# Side-chain replacements in a minibinder against a DUF6036 protein

The target was a DUF6036 domain-containing protein from Gemmatimonadota.

Target sequence: MTDSTSRLSAVCGLLNAAGAEYVVVGGFAVALHGVIRATKDVDVLIEPSAKNAARVLSGLQGLKWGIAAELDPVALASRPITIIGDDPRVDVLTIAWSVRYADVVHTMLRTEIDGVEVPYLDLESLIRSKQTGRLQDQADVEQLEIIARLRDGPSAM

Starting binder sequence: MKKKKYIYQIDAEDPENPYSNMPIAKTELYEILESIKEKLGPDDPVFKKYKKIILEEIKKLEAQ

Modelled complex:
Amino acid sequence: MTDSTSRLSAVCGLLNAAGAEYVVVGGFAVALHGVIRATKDVDVLIEPSAKNAARVLSGLQGLKWGIAAELDPVALASRPITIIGDDPRVDVLTIAWSVRYADVVHTMLRTEIDGVEVPYLDLESLIRSKQTGRLQDQADVEQLEIIARLRDGPSAM
Amino acid sequence: MKKKKYIYQIDAEDPENPYSNMPIAKTELYEILESIKEKLGPDDPVFKKYKKIILEEIKKLEAQ
């Protein structure tokens, strides 16, 4: 595990303790599928109700500076992107390109890092979430698609 | 250079009043802009609005 994965598990531990409904997206989700990329900001896609947003903010108040306490849960639930420049930085999304929490709640993957459960996007949803128009993360998508083929390859049985 | 704490929210309906709980330095504004570009894409109309807002704020800071 790298120092960046300890940032991930710290954020997820806080969110789990608060009972938040979320899934890790972005660079950490790419890394969890085996693509070697440096990433330090934690991106989470949340269930977009005010009730869940309050749980998310309650958890994130445990970060170093506690600045999530200044956010309104209704605003968090209704805006597509909230950048919380705490330590670590956490970006909260209500939509990742075309992917919403409800689309993935039954297909998301889970892993364990330092005793902390980490929910992250399944491979197909992650590839779809990186199909932004001019945001060409071609290398990541190409590697994720290779990983997808290898995982499905021996299914000839 | 030094990371500073901040909050930045995207509000497509009222971009003239972006939320920030404290002054945001030029370095963080560039990082925020790049993050919005990454999440929305360079052709997204909300990204283009925030690009204009953030670049104008950077110009104000450079004029100080």

All structures and binding effects described here were computed rather than measured.

## The binder strand and its flanking loops

The first design combined Tyr6Phe and Tyr8Val, and its predicted affinity fell far below that of its parent, the starting binder. Both tyrosines lay in the binder's strand, where their backbones hydrogen-bonded to those of target Gly85 and Ile83, respectively, and Tyr6 also rested against both residues. The variant could not be placed reliably on the target, and the effects of the two replacements could not be separated.

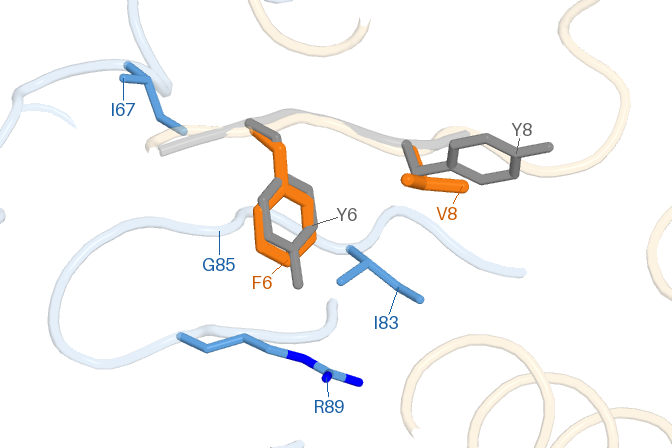
Tyr6Phe and Tyr8Val, with old side chains in gray, new ones in orange, and target Ile67, Ile83, Gly85 and Arg89 in blue. Each close-up shows one of several predicted models, with close polar atoms joined by dashes; a bond that most other predictions lack is treated as absent in the text.

The Asp11Asn replacement was predicted to be inconsequential and was not kept. In the loop after the strand, Asp11 had formed a salt bridge with target Arg79. The neutral amide stayed against the arginine without it, and binder Tyr19 lost its hydrogen bond to the backbone of target Glu70. Neither interaction therefore appeared essential.

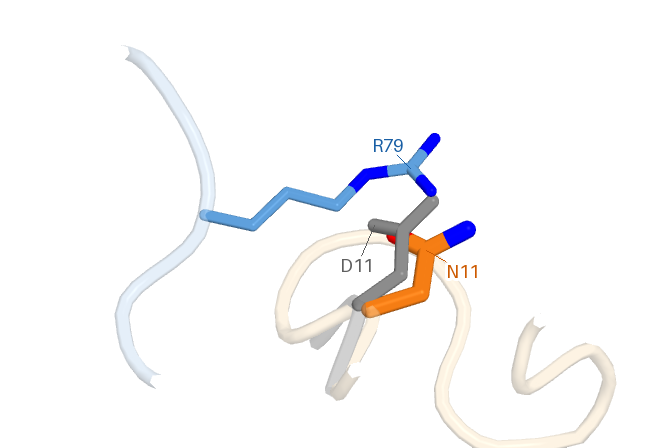
Asp11Asn beside target Arg79.

In the Lys5Phe design, the modelled interaction with the target was weakened. Just before the strand, the ring lay against target Trp65 and Ile67, as the lysine had. Binder Lys37 gained contact with target Arg134, but binder Tyr19 lost its hold on target Glu70 and Leu71, so the cost may have arisen away from the replacement.

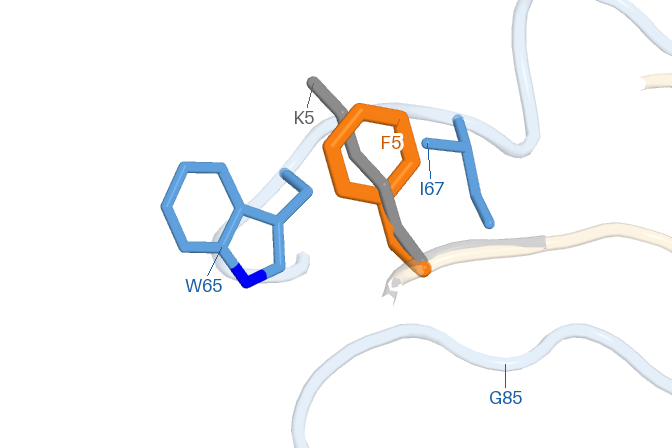
Lys5Phe with target Trp65, Ile67 and Gly85.

With Asp11Gln and Asp43Asn in the binder, computed affinity trailed that of the parent. Gln11 touched target Arg79 without the salt bridge, while binder loop position 43 made no lasting contact in either form. Binder Lys37 again reached target Arg134, but binder Lys5 left target Ile67, and Tyr19 left target Glu70 and Leu71. Since losing the salt bridge had been tolerated before, the lost nonpolar packing was the likelier cause.

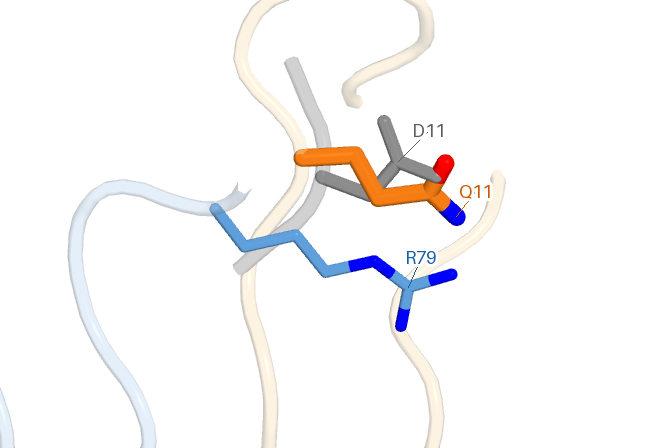
Asp11Gln beside target Arg79.

## The strand, the helix and the outlying loops

The pairing of Ile7Arg and Lys39Arg was predicted to be severely detrimental. Ile7, in the strand, had nestled against target Ile67 and Leu71. Lys39, in the helix, had formed salt bridges with target Asp43 and Asp91 while lying along Ile81 and Leu93. No dependable binding arrangement emerged for the variant. A charge facing Ile67 and Leu71 was plausibly unfavorable, although neither arginine was examined alone.

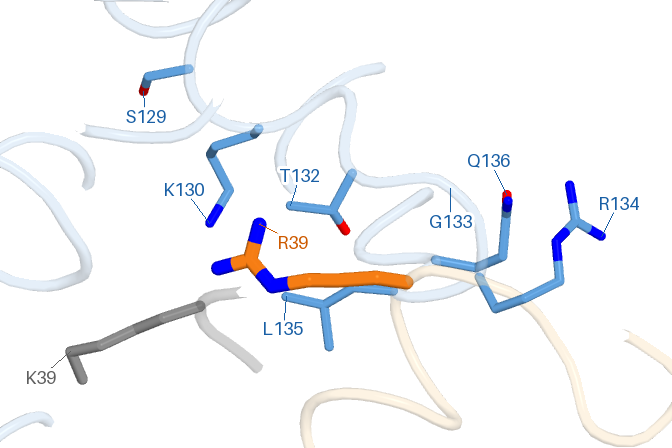
Lys39Arg, with the variant overlaid on the parent's pose and target residues including Lys130, Thr132 and Arg134 drawn.

In the design carrying Glu31Asp and Asp43Asn, predicted binding was preserved, and the parent was retained. Helix position 31 only grazed target Arg89 with either acid, and binder position 43 again had no stable partner, consistent with peripheral roles for both.

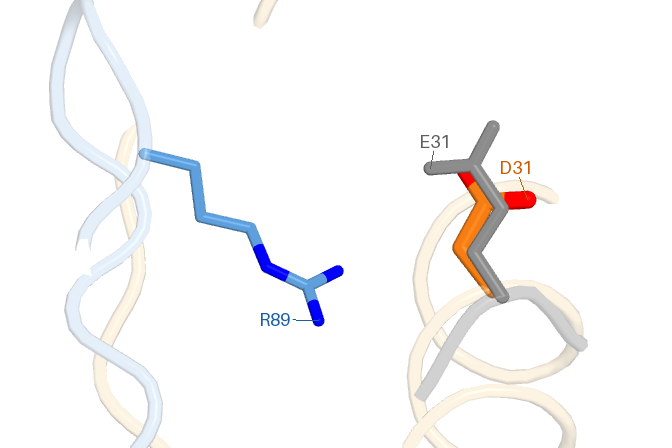
Glu31Asp near target Arg89.

The Tyr8His replacement left the expected affinity far short of the parent's, and the binder's placement became uncertain. Tyr8 had engaged the target only through a backbone hydrogen bond with Ile83, which histidine could also make, so the contacts did not explain the loss. The tyrosine side chain may have supported the strand or the binder's own fold.

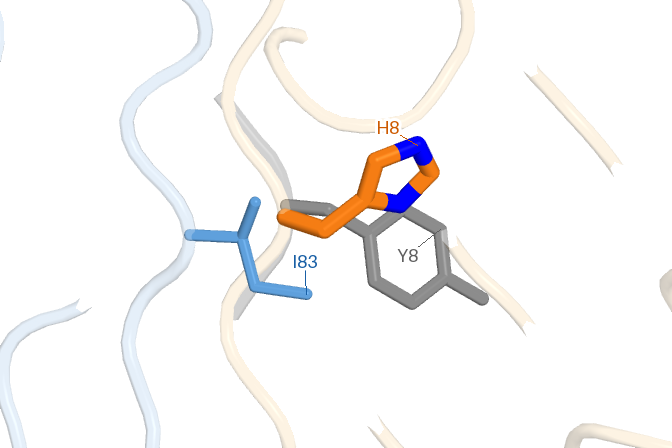
Tyr8His beside target Ile83.

For Lys2Glu with Asn21Lys, the computed verdict was beneficial, and this design became the parent. Neither loop position held a persistent target contact before or after, although binder Ile7 gained one with target Glu70. An indirect effect on conformation or charge distribution was possible, but the gain could not be assigned to either replacement.

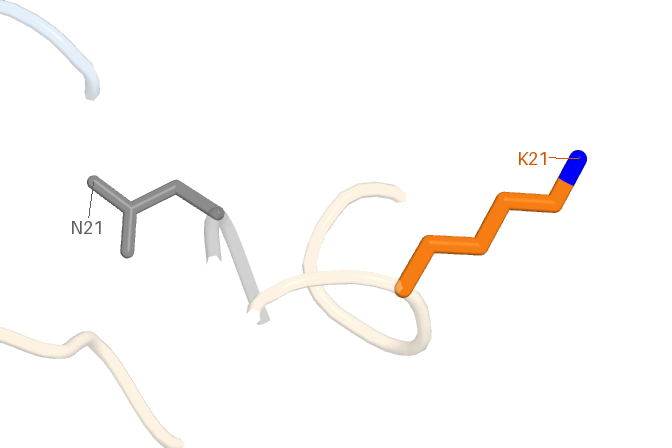
Asn21Lys, with the old binder overlaid on the new pose and no target residue near enough to be drawn.

In the Lys39Phe design, the predicted interaction was strengthened, and the replacement was carried forward. The lysine had paired with target Asp43 and Asp91, but had also sat near the like charge of Arg89. Phenylalanine kept the contacts with target Ile81 and Leu93, lay against Val25, Asp43 and Ala96, and formed a main-chain hydrogen bond with Trp97. Binder Ile36 and Pro42 also met target Ile81 and Thr132, respectively, although binder Glu38 came near the similarly charged target Asp43. Filling this largely nonpolar pocket apparently outweighed the lost salt bridges.

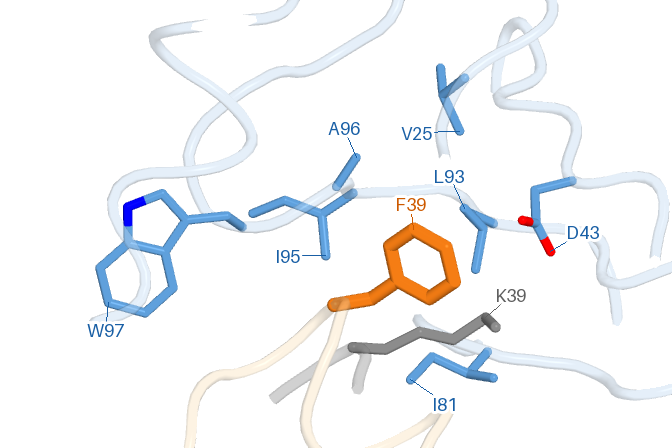
Lys39Phe among target Val25, Asp43, Ile81, Leu93, Ala96 and Trp97.

With Tyr8Pro, modelled affinity dropped far below that of the new parent, and no reliable complex was obtained. Proline lacks an amide hydrogen and suits strands poorly, so it may have disrupted the backbone pairing of Tyr8 with target Ile83. Because histidine had fared similarly, however, loss of the tyrosine side chain could have been enough.

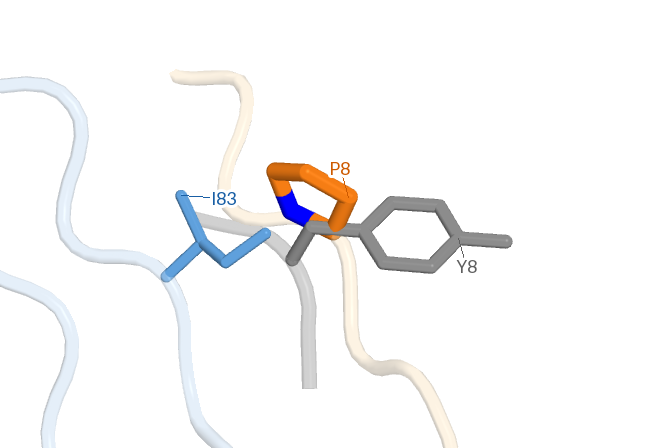
Tyr8Pro beside target Ile83.

## The helix face and the loops

The combination of Ser35Tyr and Asp44Ser was computed to be strongly detrimental. Ser35 had hydrogen-bonded to target Arg89, whereas the tyrosine bonded to target Asp43 and pressed against Ile81, Ile83 and Asp91. Loop position 44 had no steady partner either way. Meanwhile, binder Ile36 lost contact with target Ile81, and binder Phe39 with target Asp43. The bulky ring may have crowded its helix neighbors, though a contribution from Ser44 could not be excluded.

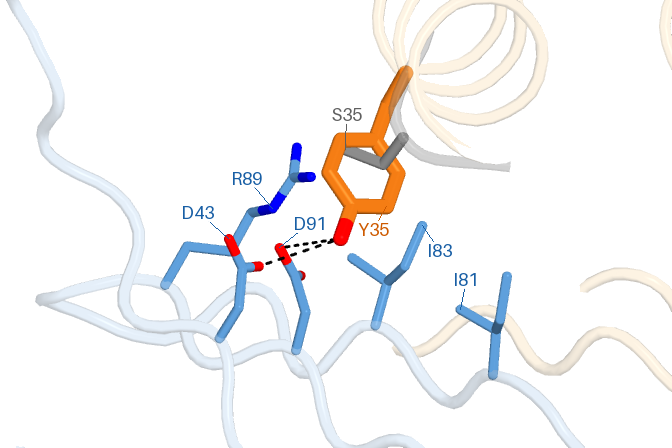
Ser35Tyr with target Asp43, Ile81, Ile83, Arg89 and Asp91.

In the Glu34Asp design, predicted binding was maintained, and the parent stood. Both acids formed a salt bridge from the helix to target Arg134, suggesting that the flexible arginine could accommodate a shorter partner.

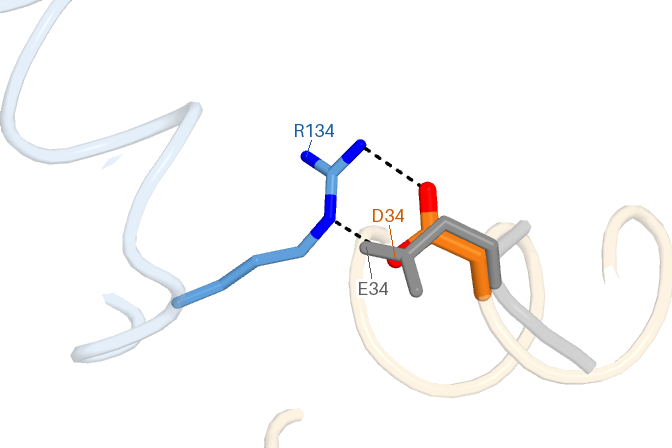
Glu34Asp beside target Arg134.

Together, Asp14Pro and Phe39Lys gave a predicted affinity far behind the parent's. The restored lysine regained its salt bridges to target Asp43 and Asp91, along with its proximity to Arg89, but gave up Val25, Ala96 and Trp97. Binder Gln9 gained contact with target Leu71, while binder Ile10, Ile36 and Lys37 parted from target Pro80, Ile81 and Arg134, respectively. This agreed with the earlier preference for phenylalanine, although proline at position 14, which held no lasting target contact before or after, might also have strained its loop.

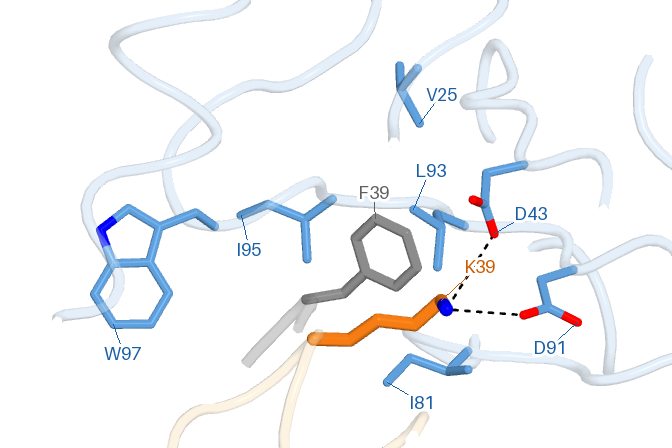
Phe39Lys among target Val25, Asp43, Ile81, Asp91, Leu93 and Trp97.

For Lys5Pro with Glu34Asp, the computed effect was negligible, and neither was adopted. Proline kept the lysine's contacts with target Trp65 and Ile67, and Asp34 kept the salt bridge to target Arg134. Position 5 thus seemed not to need a positive charge, even though phenylalanine had been unfavorable there.

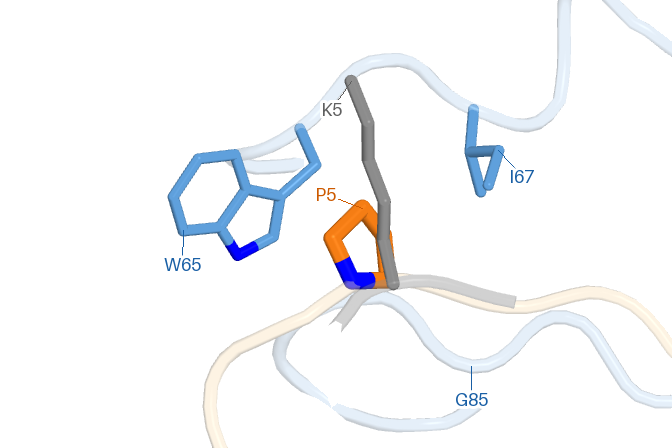
Lys5Pro with target Trp65, Ile67 and Gly85.

In the Lys37Glu design, the modelled interaction was about as strong as before, and the parent was kept. Either side chain lay against target Arg134. The new acid formed no salt bridge with it, however, and neighboring binder Glu38 lost its own, which suggested that additional negative charge offered little here.

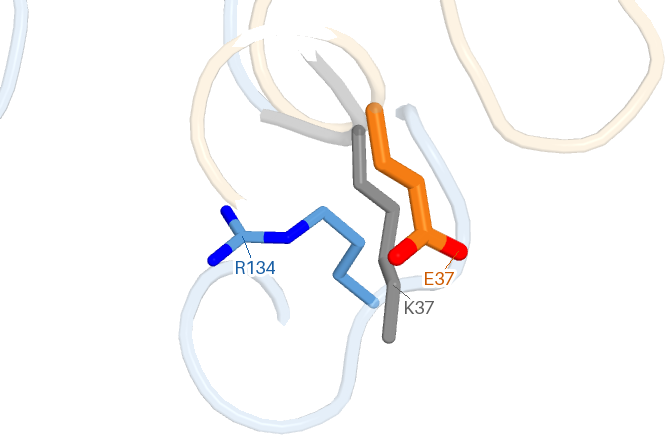
Lys37Glu beside target Arg134.

## The strand near target Arg79

The affinity predicted for Gln9Arg was much lower than the parent's. Gln9 had touched target Arg79 and Thr82 and hydrogen-bonded to the latter. Arginine lost Thr82 and brought a positive charge close to Arg79, both probable reasons for the decline. New contacts from binder Lys21 to target Glu70 and from binder Phe39 to target Gly26 did not compensate.

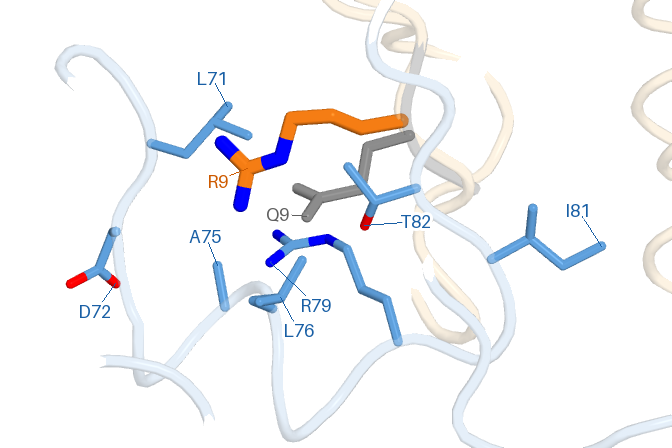
Gln9Arg with target residues including Leu71, Arg79 and Thr82.

## The interface as a whole

The best design carried Lys2Glu, Asn21Lys and Lys39Phe. It was predicted to bind far better than the starting binder, and its interface was modelled with confidence.

Final binder sequence: MEKKKYIYQIDAEDPENPYSKMPIAKTELYEILESIKEFLGPDDPVFKKYKKIILEEIKKLEAQ

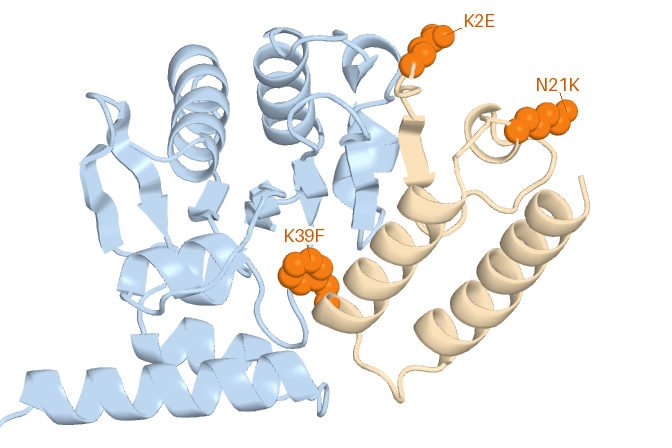
The final complex, with the target in pale blue, the binder in pale orange, and side chains that differ from the start as orange spheres.

The predictions favored a binder whose backbone at positions 6, 8 and 10 paired with target Gly85, Ile83 and Ile81. Along this stretch, the best design kept tyrosines at 6 and 8, a nonpolar Ile7 against target Ile67 and Leu71, and a neutral Gln9 hydrogen-bonded to target Thr82, with binder Tyr19 also covering Leu71. In the helix, the clearest preference was for phenylalanine over lysine at 39, in the pocket lined by target Val25, Ile81, Leu93 and Ala96. It was accompanied by a small polar residue at 35 and by acids at 34 and 38 facing target Arg134. The loop replacements Lys2Glu and Asn21Lys were favored as a pair, for reasons that remained unclear.

The models tolerated shorter acids at binder positions 31 and 34, asparagine at 11, proline at 5 and a charge reversal at 37. They disfavored every replacement tried at Tyr8, arginine at 9 and phenylalanine at 5. On the less certain evidence of paired replacements, they also argued against a charge at 7, glutamine at 11 and a bulky ring at 35.